Scientist: The target is a thioesterase from Flavobacteriaceae, or possibly one domain of it: MYRKTYKVLGNDVNDYMIMENHAYFSYASRLLDNFLFEKGYSKQKLISLAIGFQKCTEELLFQKHLMFTQRFFVNFECIEITDNRQKIRVKNSFFNEYNELCAIVITKLNWCDINNHKTITPPRKILEPFFAQQLRLNVHKNISLNIVKD

The starting design is a 94-residue minibinder: GYEDMTDEEIDEDAKETVEDFFEYLKKFKSKEEKAIAIMRLAKLLLDRAKNGSKQLKKFYKKVGRYLAKELKEKYPDVDLKSNGFEEYMRELLS

This is the structural model for those sequences.
Amino acid sequence: MYRKTYKVLGNDVNDYMIMENHAYFSYASRLLDNFLFEKGYSKQKLISLAIGFQKCTEELLFQKHLMFTQRFFVNFECIEITDNRQKIRVKNSFFNEYNELCAIVITKLNWCDINNHKTITPPRKILEPFFAQQLRLNVHKNISLNIVKD
Amino acid sequence: GYEDMTDEEIDEDAKETVEDFFEYLKKFKSKEEKAIAIMRLAKLLLDRAKNGSKQLKKFYKKVGRYLAKELKEKYPDVDLKSNGFEEYMRELLS
Repeated sequence: MYRKTYKVLGNDVNDYMIMENHAYFSYASRLLDNFLFEKGYSKQKLISLAIGFQKCTEELLFQKHLMFTQRFFVNFECIEITDNRQKIRVKNSFFNEYNELCAIVITKLNWCDINNHKTITPPRKILEPFFAQQLRLNVHKNISLNIVKD
Repeated sequence: GYEDMTDEEIDEDAKETVEDFFEYLKKFKSKEEKAIAIMRLAKLLLDRAKNGSKQLKKFYKKVGRYLAKELKEKYPDVDLKSNGFEEYMRELLS
């Protein structure tokens, strides 16, 4: 599981010092970028390959406030790669310093060519880190699928 | 987390928190709006300190001390006497 720790900053919050929706989406986007960077795919590298993302949907599921000064951590997971490998669904789960779930951002993205904006199938190498997460989920899914089919 | 931080690290984090707050404070256009935001921070620090671990209480008290010091220097003309700020800070720093 890919995880990063942050502190709620003034730019993240509204007048009541509560983290705003845009901040959740910004942290979610940052974690995807950081995950790719750590796997060898900086933004510069992706641009050189003419590869980018197009957001299809972005969903915030809110449970508890995060507020100015609070430390929090975010768990990044790739929860779906479509059969044609053109789309991914990623989940960013936000936890406070007491390990309480505060929010979930679910983002559906397609890989695109940055020059013509058309959906592409990315090179398999770029997908390998996401497939590695998917293999861990598939082990858990196989256990769950056996229960469901029975 | 704060449990693993030295007193010096907590102190530096508190200074940085106050600096970040003053940058945030610039978005408010009037002294009255700034006074409300400052009071809200004081209440938040107090609420967090009440429910925090020993190290977290130390952090929020240090934020409060730096806040009070920097306010005298940077916002001497903002009226904080009638909005609850002083009561929250008194309790926080007691």

Where do they meet?

Colleague: All structures and outcomes here are computed, not measured. The binder covers the target's stretch from Lys7 to Met17 and another from Met67 to Arg71, with Glu97 and Tyr98 nearby. Target Met17 and Phe68 offer a hydrophobic patch, while Lys7, Asp15 and Arg71 supply charges. Each mutant is compared with the reference, the best binder so far.

Scientist: What does R40E do, in the binder's second helix?

Colleague: It underperforms badly in silico. Binder Arg40 hydrogen-bonds to the backbone of target Asp15 and lies against Tyr16 and Met17, whereas glutamate only grazes Met17. The shorter side chain cannot donate that bond, and probably puts an unwelcome negative charge near Asp15.

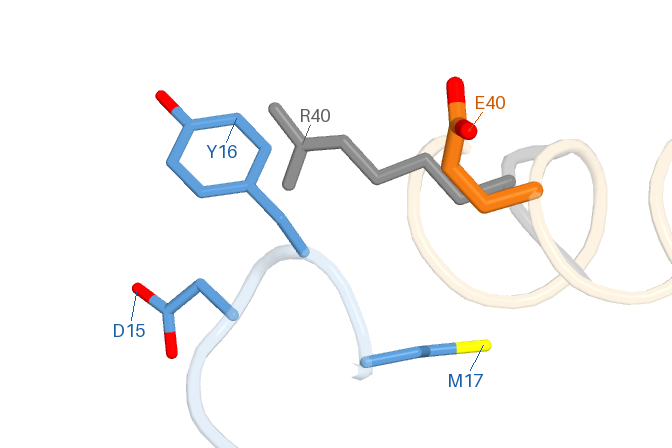
R40E near target Asp15, Tyr16 and Met17, with the old side chain gray, the new one orange and target residues blue. In every panel, a dashed line is a polar contact in that particular model; only those that persist from model to model count as bonds in the text.

Scientist: And L44Q, a turn along that helix?

Colleague: The ranking hardly moves. Leucine touches target Met17 and Met67; glutamine keeps only Met67. Elsewhere the binder gains contacts with target Tyr98 and loses some with Leu9 and Gly10, so the changes may offset each other.

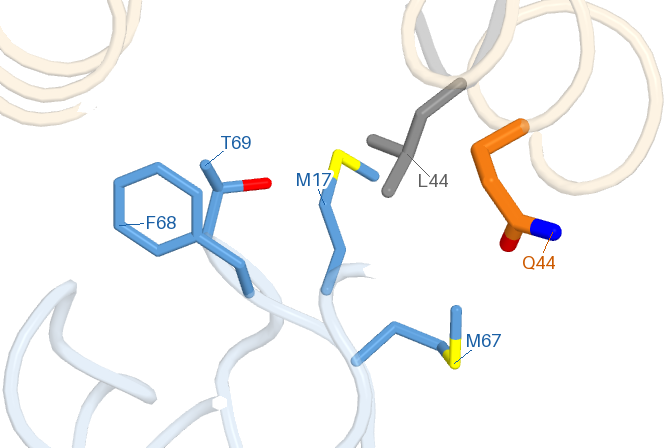
L44Q beside target Met17, Met67, Phe68 and Thr69.

Scientist: What about Y2R, in the N-terminal loop?

Colleague: That is a predicted gain, and it becomes the reference. Tyrosine simply rests against target Arg71. Arginine keeps that contact, adding a salt bridge to target Glu97 and a hydrogen bond to the Thr69 backbone. These apparently outweigh its closeness to the target's positive Lys7 and Arg71.

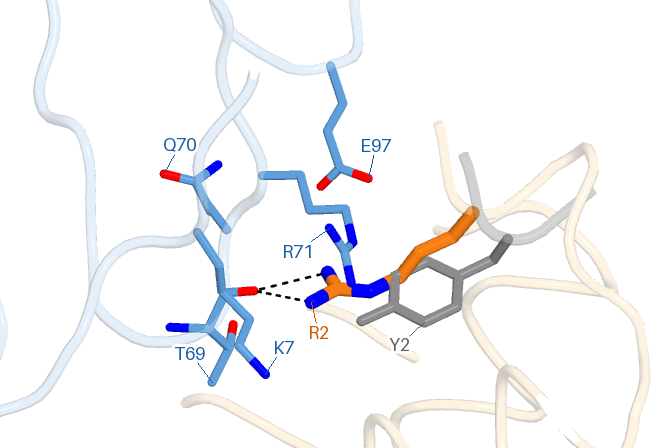
Y2R among target Lys7, Thr69, Gln70, Arg71 and Glu97.

Scientist: Suppose R2Y is combined with F28Y and L44V?

Colleague: The predicted loss is large. Binder Tyr2 hydrogen-bonds to target Arg71 but gives up the links to Glu97 and Thr69. Binder Tyr28 adds a hydrogen bond to target Asp15, while the smaller Val44 keeps Met17 and loses Met67. Undoing Arg2 likely contributes, though the blame cannot be divided.

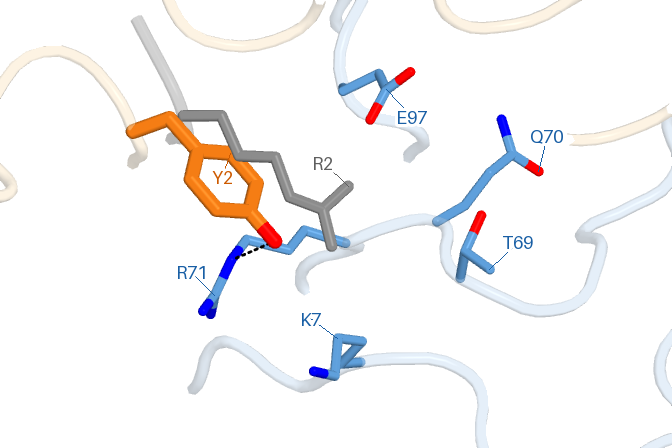
R2Y with target Lys7, Thr69, Gln70, Arg71 and Glu97.

Scientist: How does L41F fare, facing the hydrophobic patch?

Colleague: It ranks worse. Phenylalanine retains leucine's contacts with target Met17 and Phe68 and reaches Thr69 too. However, binder Thr17 loses its hold on target Lys7 and Phe68, while binder Glu16 and Asp20 pair with Lys7. The bulkier ring may disturb how the first helix sits.

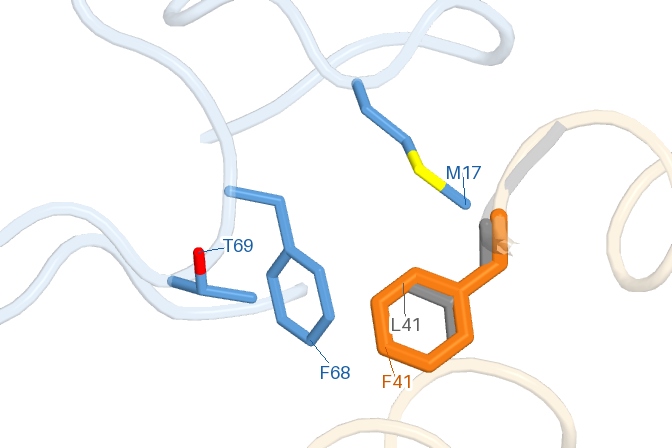
L41F against target Met17, Phe68 and Thr69.

Scientist: Take E16K, T17S and F28I together.

Colleague: They underperform severely in silico, and no reliable binding arrangement emerges. In the reference, binder Thr17 hydrogen-bonds to target Lys7 and touches Phe68, binder Glu16 skims Lys7, and Phe28 leans on target Asp15. Charge repulsion and lost packing are plausible causes, but neither is isolated.

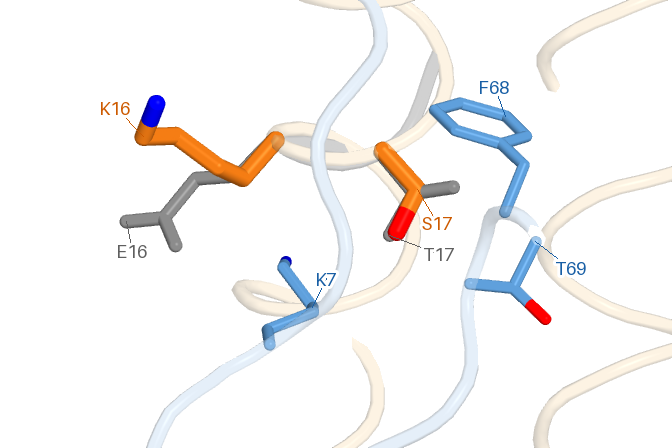
T17S and E16K laid onto the earlier design's pose, near target Lys7, Phe68 and Thr69.

Scientist: What happens with E16W, Y24W and R40Y?

Colleague: This mutant ranks far worse. Binder Trp16 finds no lasting partner. Trp24 spreads over more of the target but loses tyrosine's hydrogen bond to the Asn14 backbone. Binder Tyr40 touches target Met17 without arginine's bond to Asp15. Aromatic bulk seems a poor substitute for those backbone bonds.

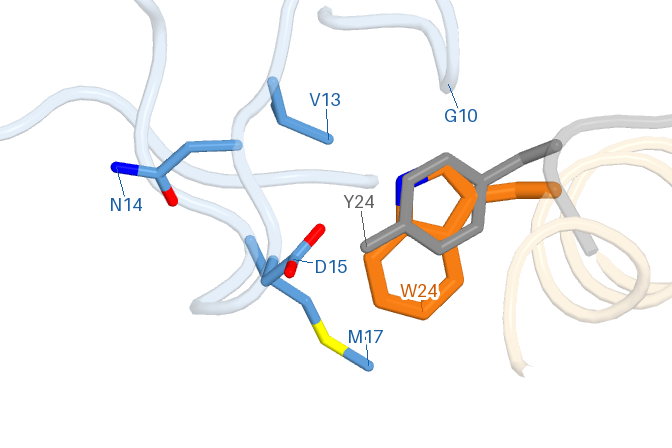
Y24W beside target Gly10, Val13, Asn14, Asp15 and Met17.

Scientist: And Y24L with F28Y and R48S?

Colleague: It comes out about level. Binder Leu24 touches target Gly10 and Met17 but drops the Asn14 bond, and Ser48 gives up arginine's contacts with target Thr69 and Gln70. Binder Tyr28 gains a hydrogen bond to target Asp15, which might compensate. Neither Tyr24 nor Arg48 looks indispensable in this combination.

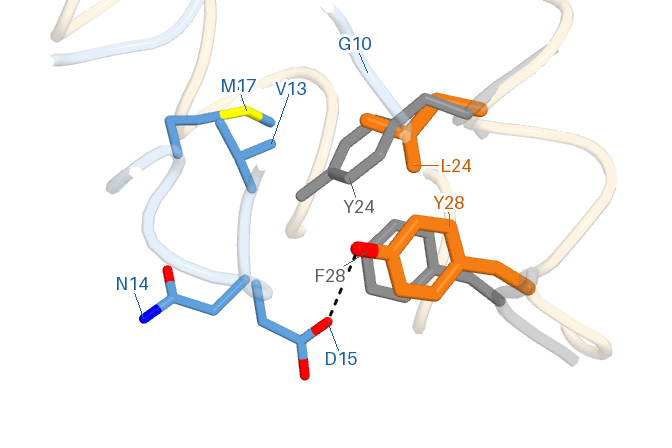
Y24L and F28Y near target Gly10, Val13, Asn14, Asp15 and Met17.

Scientist: What comes of D13T, in the first helix?

Colleague: A large predicted loss, with no dependable placement on the target. Binder Asp13 forms salt bridges with target Lys7 and Arg71, which neutral threonine cannot do. Since nothing else is mutated, this suggests that the carboxylate anchors the interface.

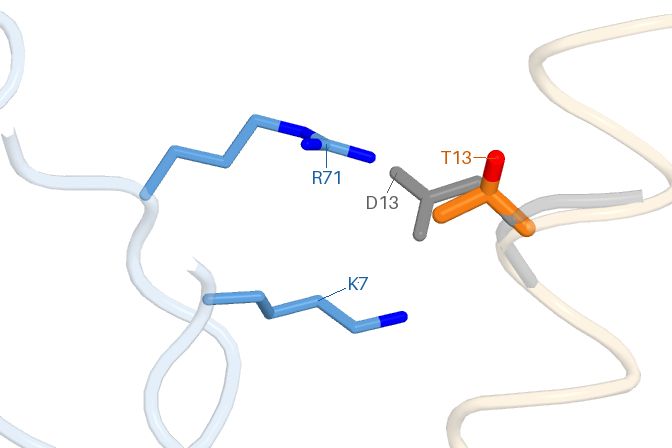
D13T laid onto the earlier design's pose, beside target Lys7 and Arg71.

Scientist: Does G1S matter?

Colleague: The ranking is essentially unchanged. Neither glycine nor serine at the binder's tip makes steady contact with the target.

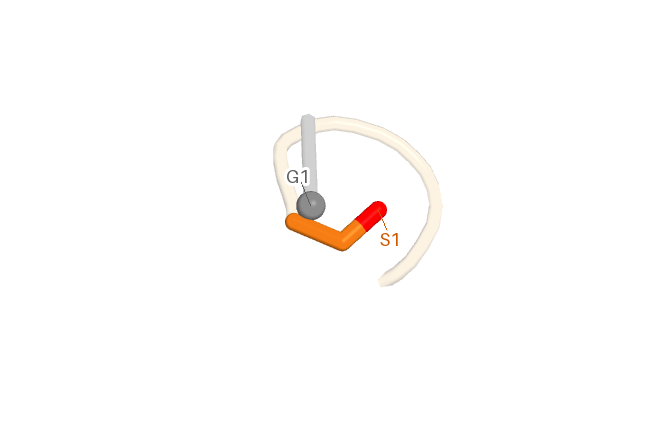
G1S, with no target residue close enough to be drawn.

Scientist: How about K27R, M39E and R48L?

Colleague: This mutant outperforms the reference in silico and replaces it. Binder Arg27 trades lysine's salt bridge with target Asp15 for hydrogen bonds to the Gly10 and Val13 backbone, a job suited to its broad guanidinium group. Binder Leu48 keeps contact with target Gln70 but loses the Thr69 bond, and position 39 has no steady partner either way. Binder Asn51 also gains a backbone hydrogen bond with target Tyr98. No single mutation can take the credit.

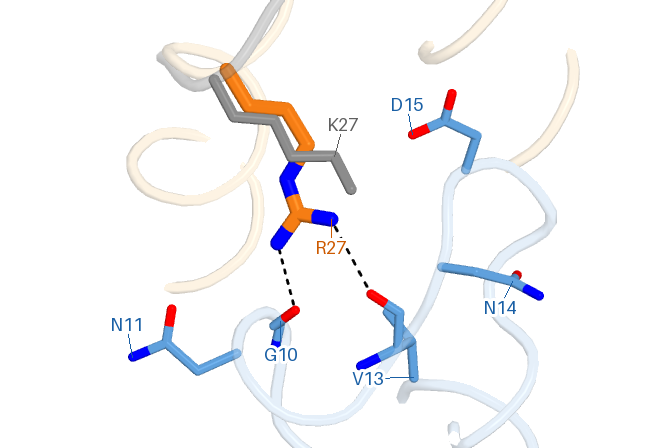
K27R alongside target Gly10, Asn11, Val13, Asn14 and Asp15.

Scientist: What about G52A, in the loop after the second helix?

Colleague: It ranks much the same, so the reference stays. Either residue only brushes target Tyr98. Binder Asn51 and Leu56 lose their contacts with that tyrosine, and binder Tyr60 its bond to target Thr69, at no evident cost.

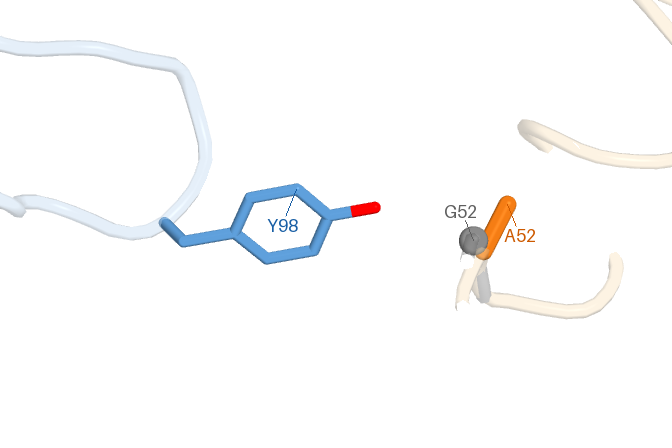
G52A next to target Tyr98.

Scientist: And G1S on this reference?

Colleague: There is no appreciable difference. Serine again finds no stable partner on the target.

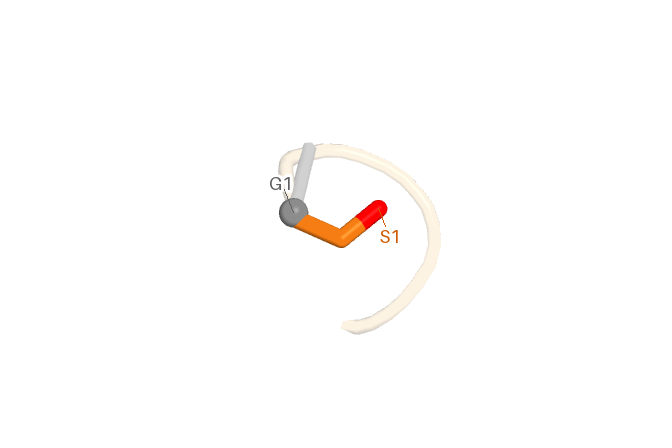
G1S, with no target residue in drawing range.

Scientist: What if L41F comes with E12Q and G52A?

Colleague: The result is roughly a tie. Binder Phe41 again adds target Thr69 while binder Thr17 loses Phe68. Binder Gln12, like the glutamate, makes no steady contact, and Ala52 stays marginal. Phenylalanine's earlier penalty therefore seems to depend on context, though the contacts do not explain how.

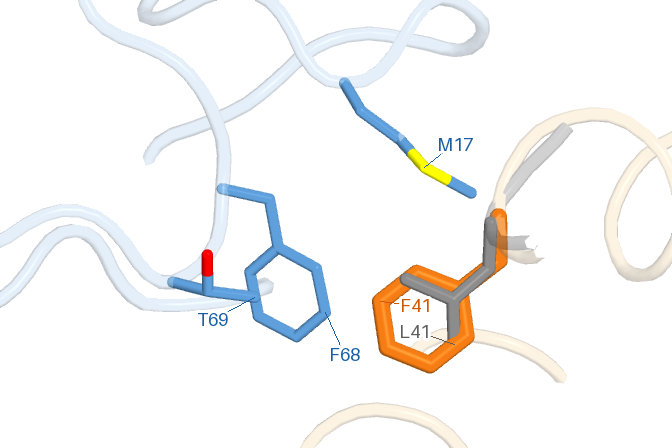
L41F with target Met17, Phe68 and Thr69.

Scientist: How do E16A, R27K and R40I do?

Colleague: They rank far worse. Binder Ala16 remains peripheral, and Lys27 swaps the backbone bonds for its old salt bridge with target Asp15. Binder Ile40 keeps only target Met17, and both it and binder Tyr24 lack a bond to the Asp15 backbone. Losing Arg40 is a likely contributor, given R40E.

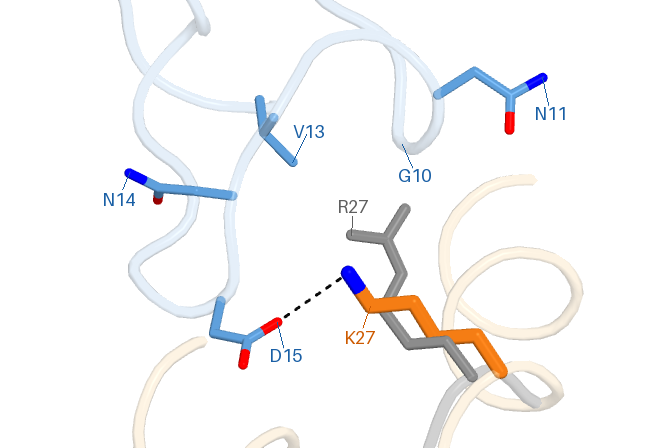
R27K near target Gly10, Asn11, Val13, Asn14 and Asp15.

Scientist: And D20G, R27L and R40V?

Colleague: That brings a heavy predicted loss and a different binding arrangement. Binder Gly20 and Leu27 lose steady contact, and Val40 now meets target Arg136, Val139 and His140. The replaced side chains all hydrogen-bond to the target backbone between Gly10 and Asp15, so removing them together plausibly releases that stretch.

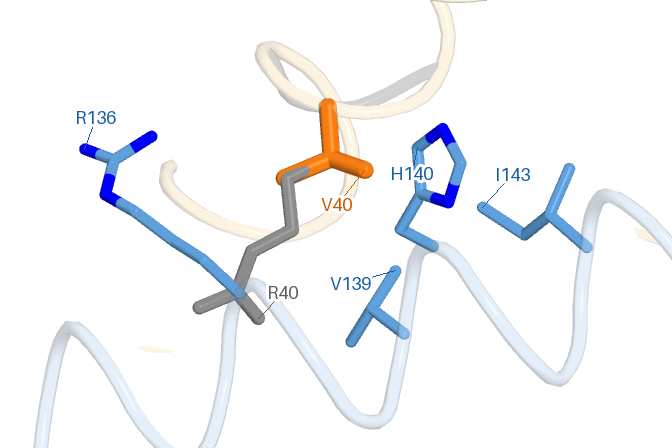
R40V with the old binder laid onto the new pose, near target Arg136, Val139, His140 and Ile143.

Scientist: What do M5K, L41H and Y60D do?

Colleague: They underperform by a wide margin in silico. Binder Lys5 brings positive charge close to target Arg71, and binder Arg2 loses its contacts with Arg71 and Thr69. The more polar His41 keeps target Met17 but loses Phe68. Binder Asp60, in the third helix, lacks tyrosine's bond to target Thr69. Any of these could contribute.

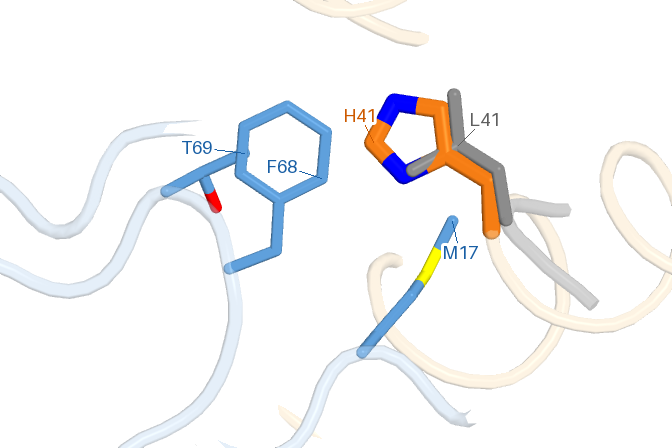
L41H beside target Met17, Phe68 and Thr69.

Scientist: What about M5Y, D20I and Y60H?

Colleague: The mutant ranks far worse, although binder Tyr5 gains a hydrogen bond to target Arg71 and His60 preserves the one to Thr69. Binder Ile20 keeps target Phe68 but loses aspartate's contact with Leu9 and its bond to the Gly10 backbone. That is the most visible loss, though it is not isolated.

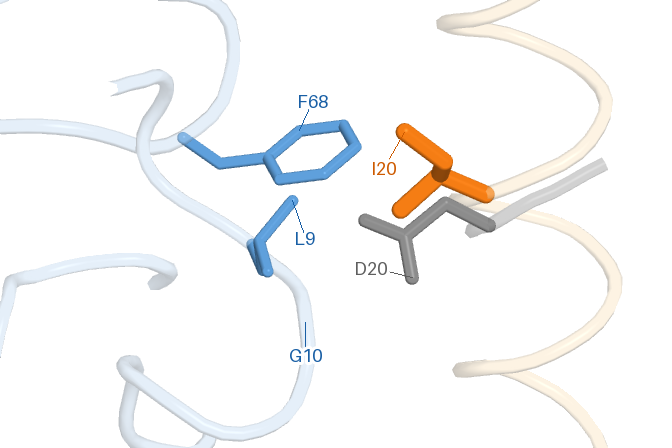
D20I near target Leu9, Gly10 and Phe68.

Scientist: Which design comes out best overall?

Colleague: The one carrying Y2R, K27R, M39E and R48L, which ranks better than the start and has a confidently predicted interface: GREDMTDEEIDEDAKETVEDFFEYLKRFKSKEEKAIAIERLAKLLLDLAKNGSKQLKKFYKKVGRYLAKELKEKYPDVDLKSNGFEEYMRELLS

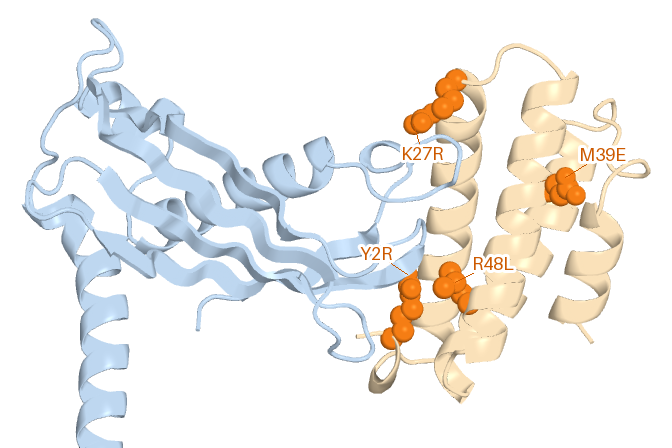
The final complex, with the target pale blue, the binder pale orange and side chains that differ from the start as orange spheres.

Scientist: So what does this target want from a binder?

Colleague: The predictions favor hydrophobic packing framed by well-placed polar groups. Single mutations give the clearest support to binder Asp13, pairing with target Lys7 and Arg71; binder Arg40, bonding to the target's Asp15 backbone; and binder Arg2, reaching target Glu97 and Thr69. Evidence for binder Thr17, Asp20 and Arg27 as hydrogen-bonding partners, and for Leu48, comes only from combinations.

Over target Met17 and Phe68, the favored design places Phe21, Leu41 and Leu44. Glutamine is tolerated at binder position 44, while phenylalanine at 41 is at best neutral. Binder positions 1 and 52 accept small substitutions. The predictions argue against removing the charge at 13, replacing arginine at 40 with an acidic or hydrophobic residue, or stripping several of the hydrogen bonds to the target's exposed backbone at once.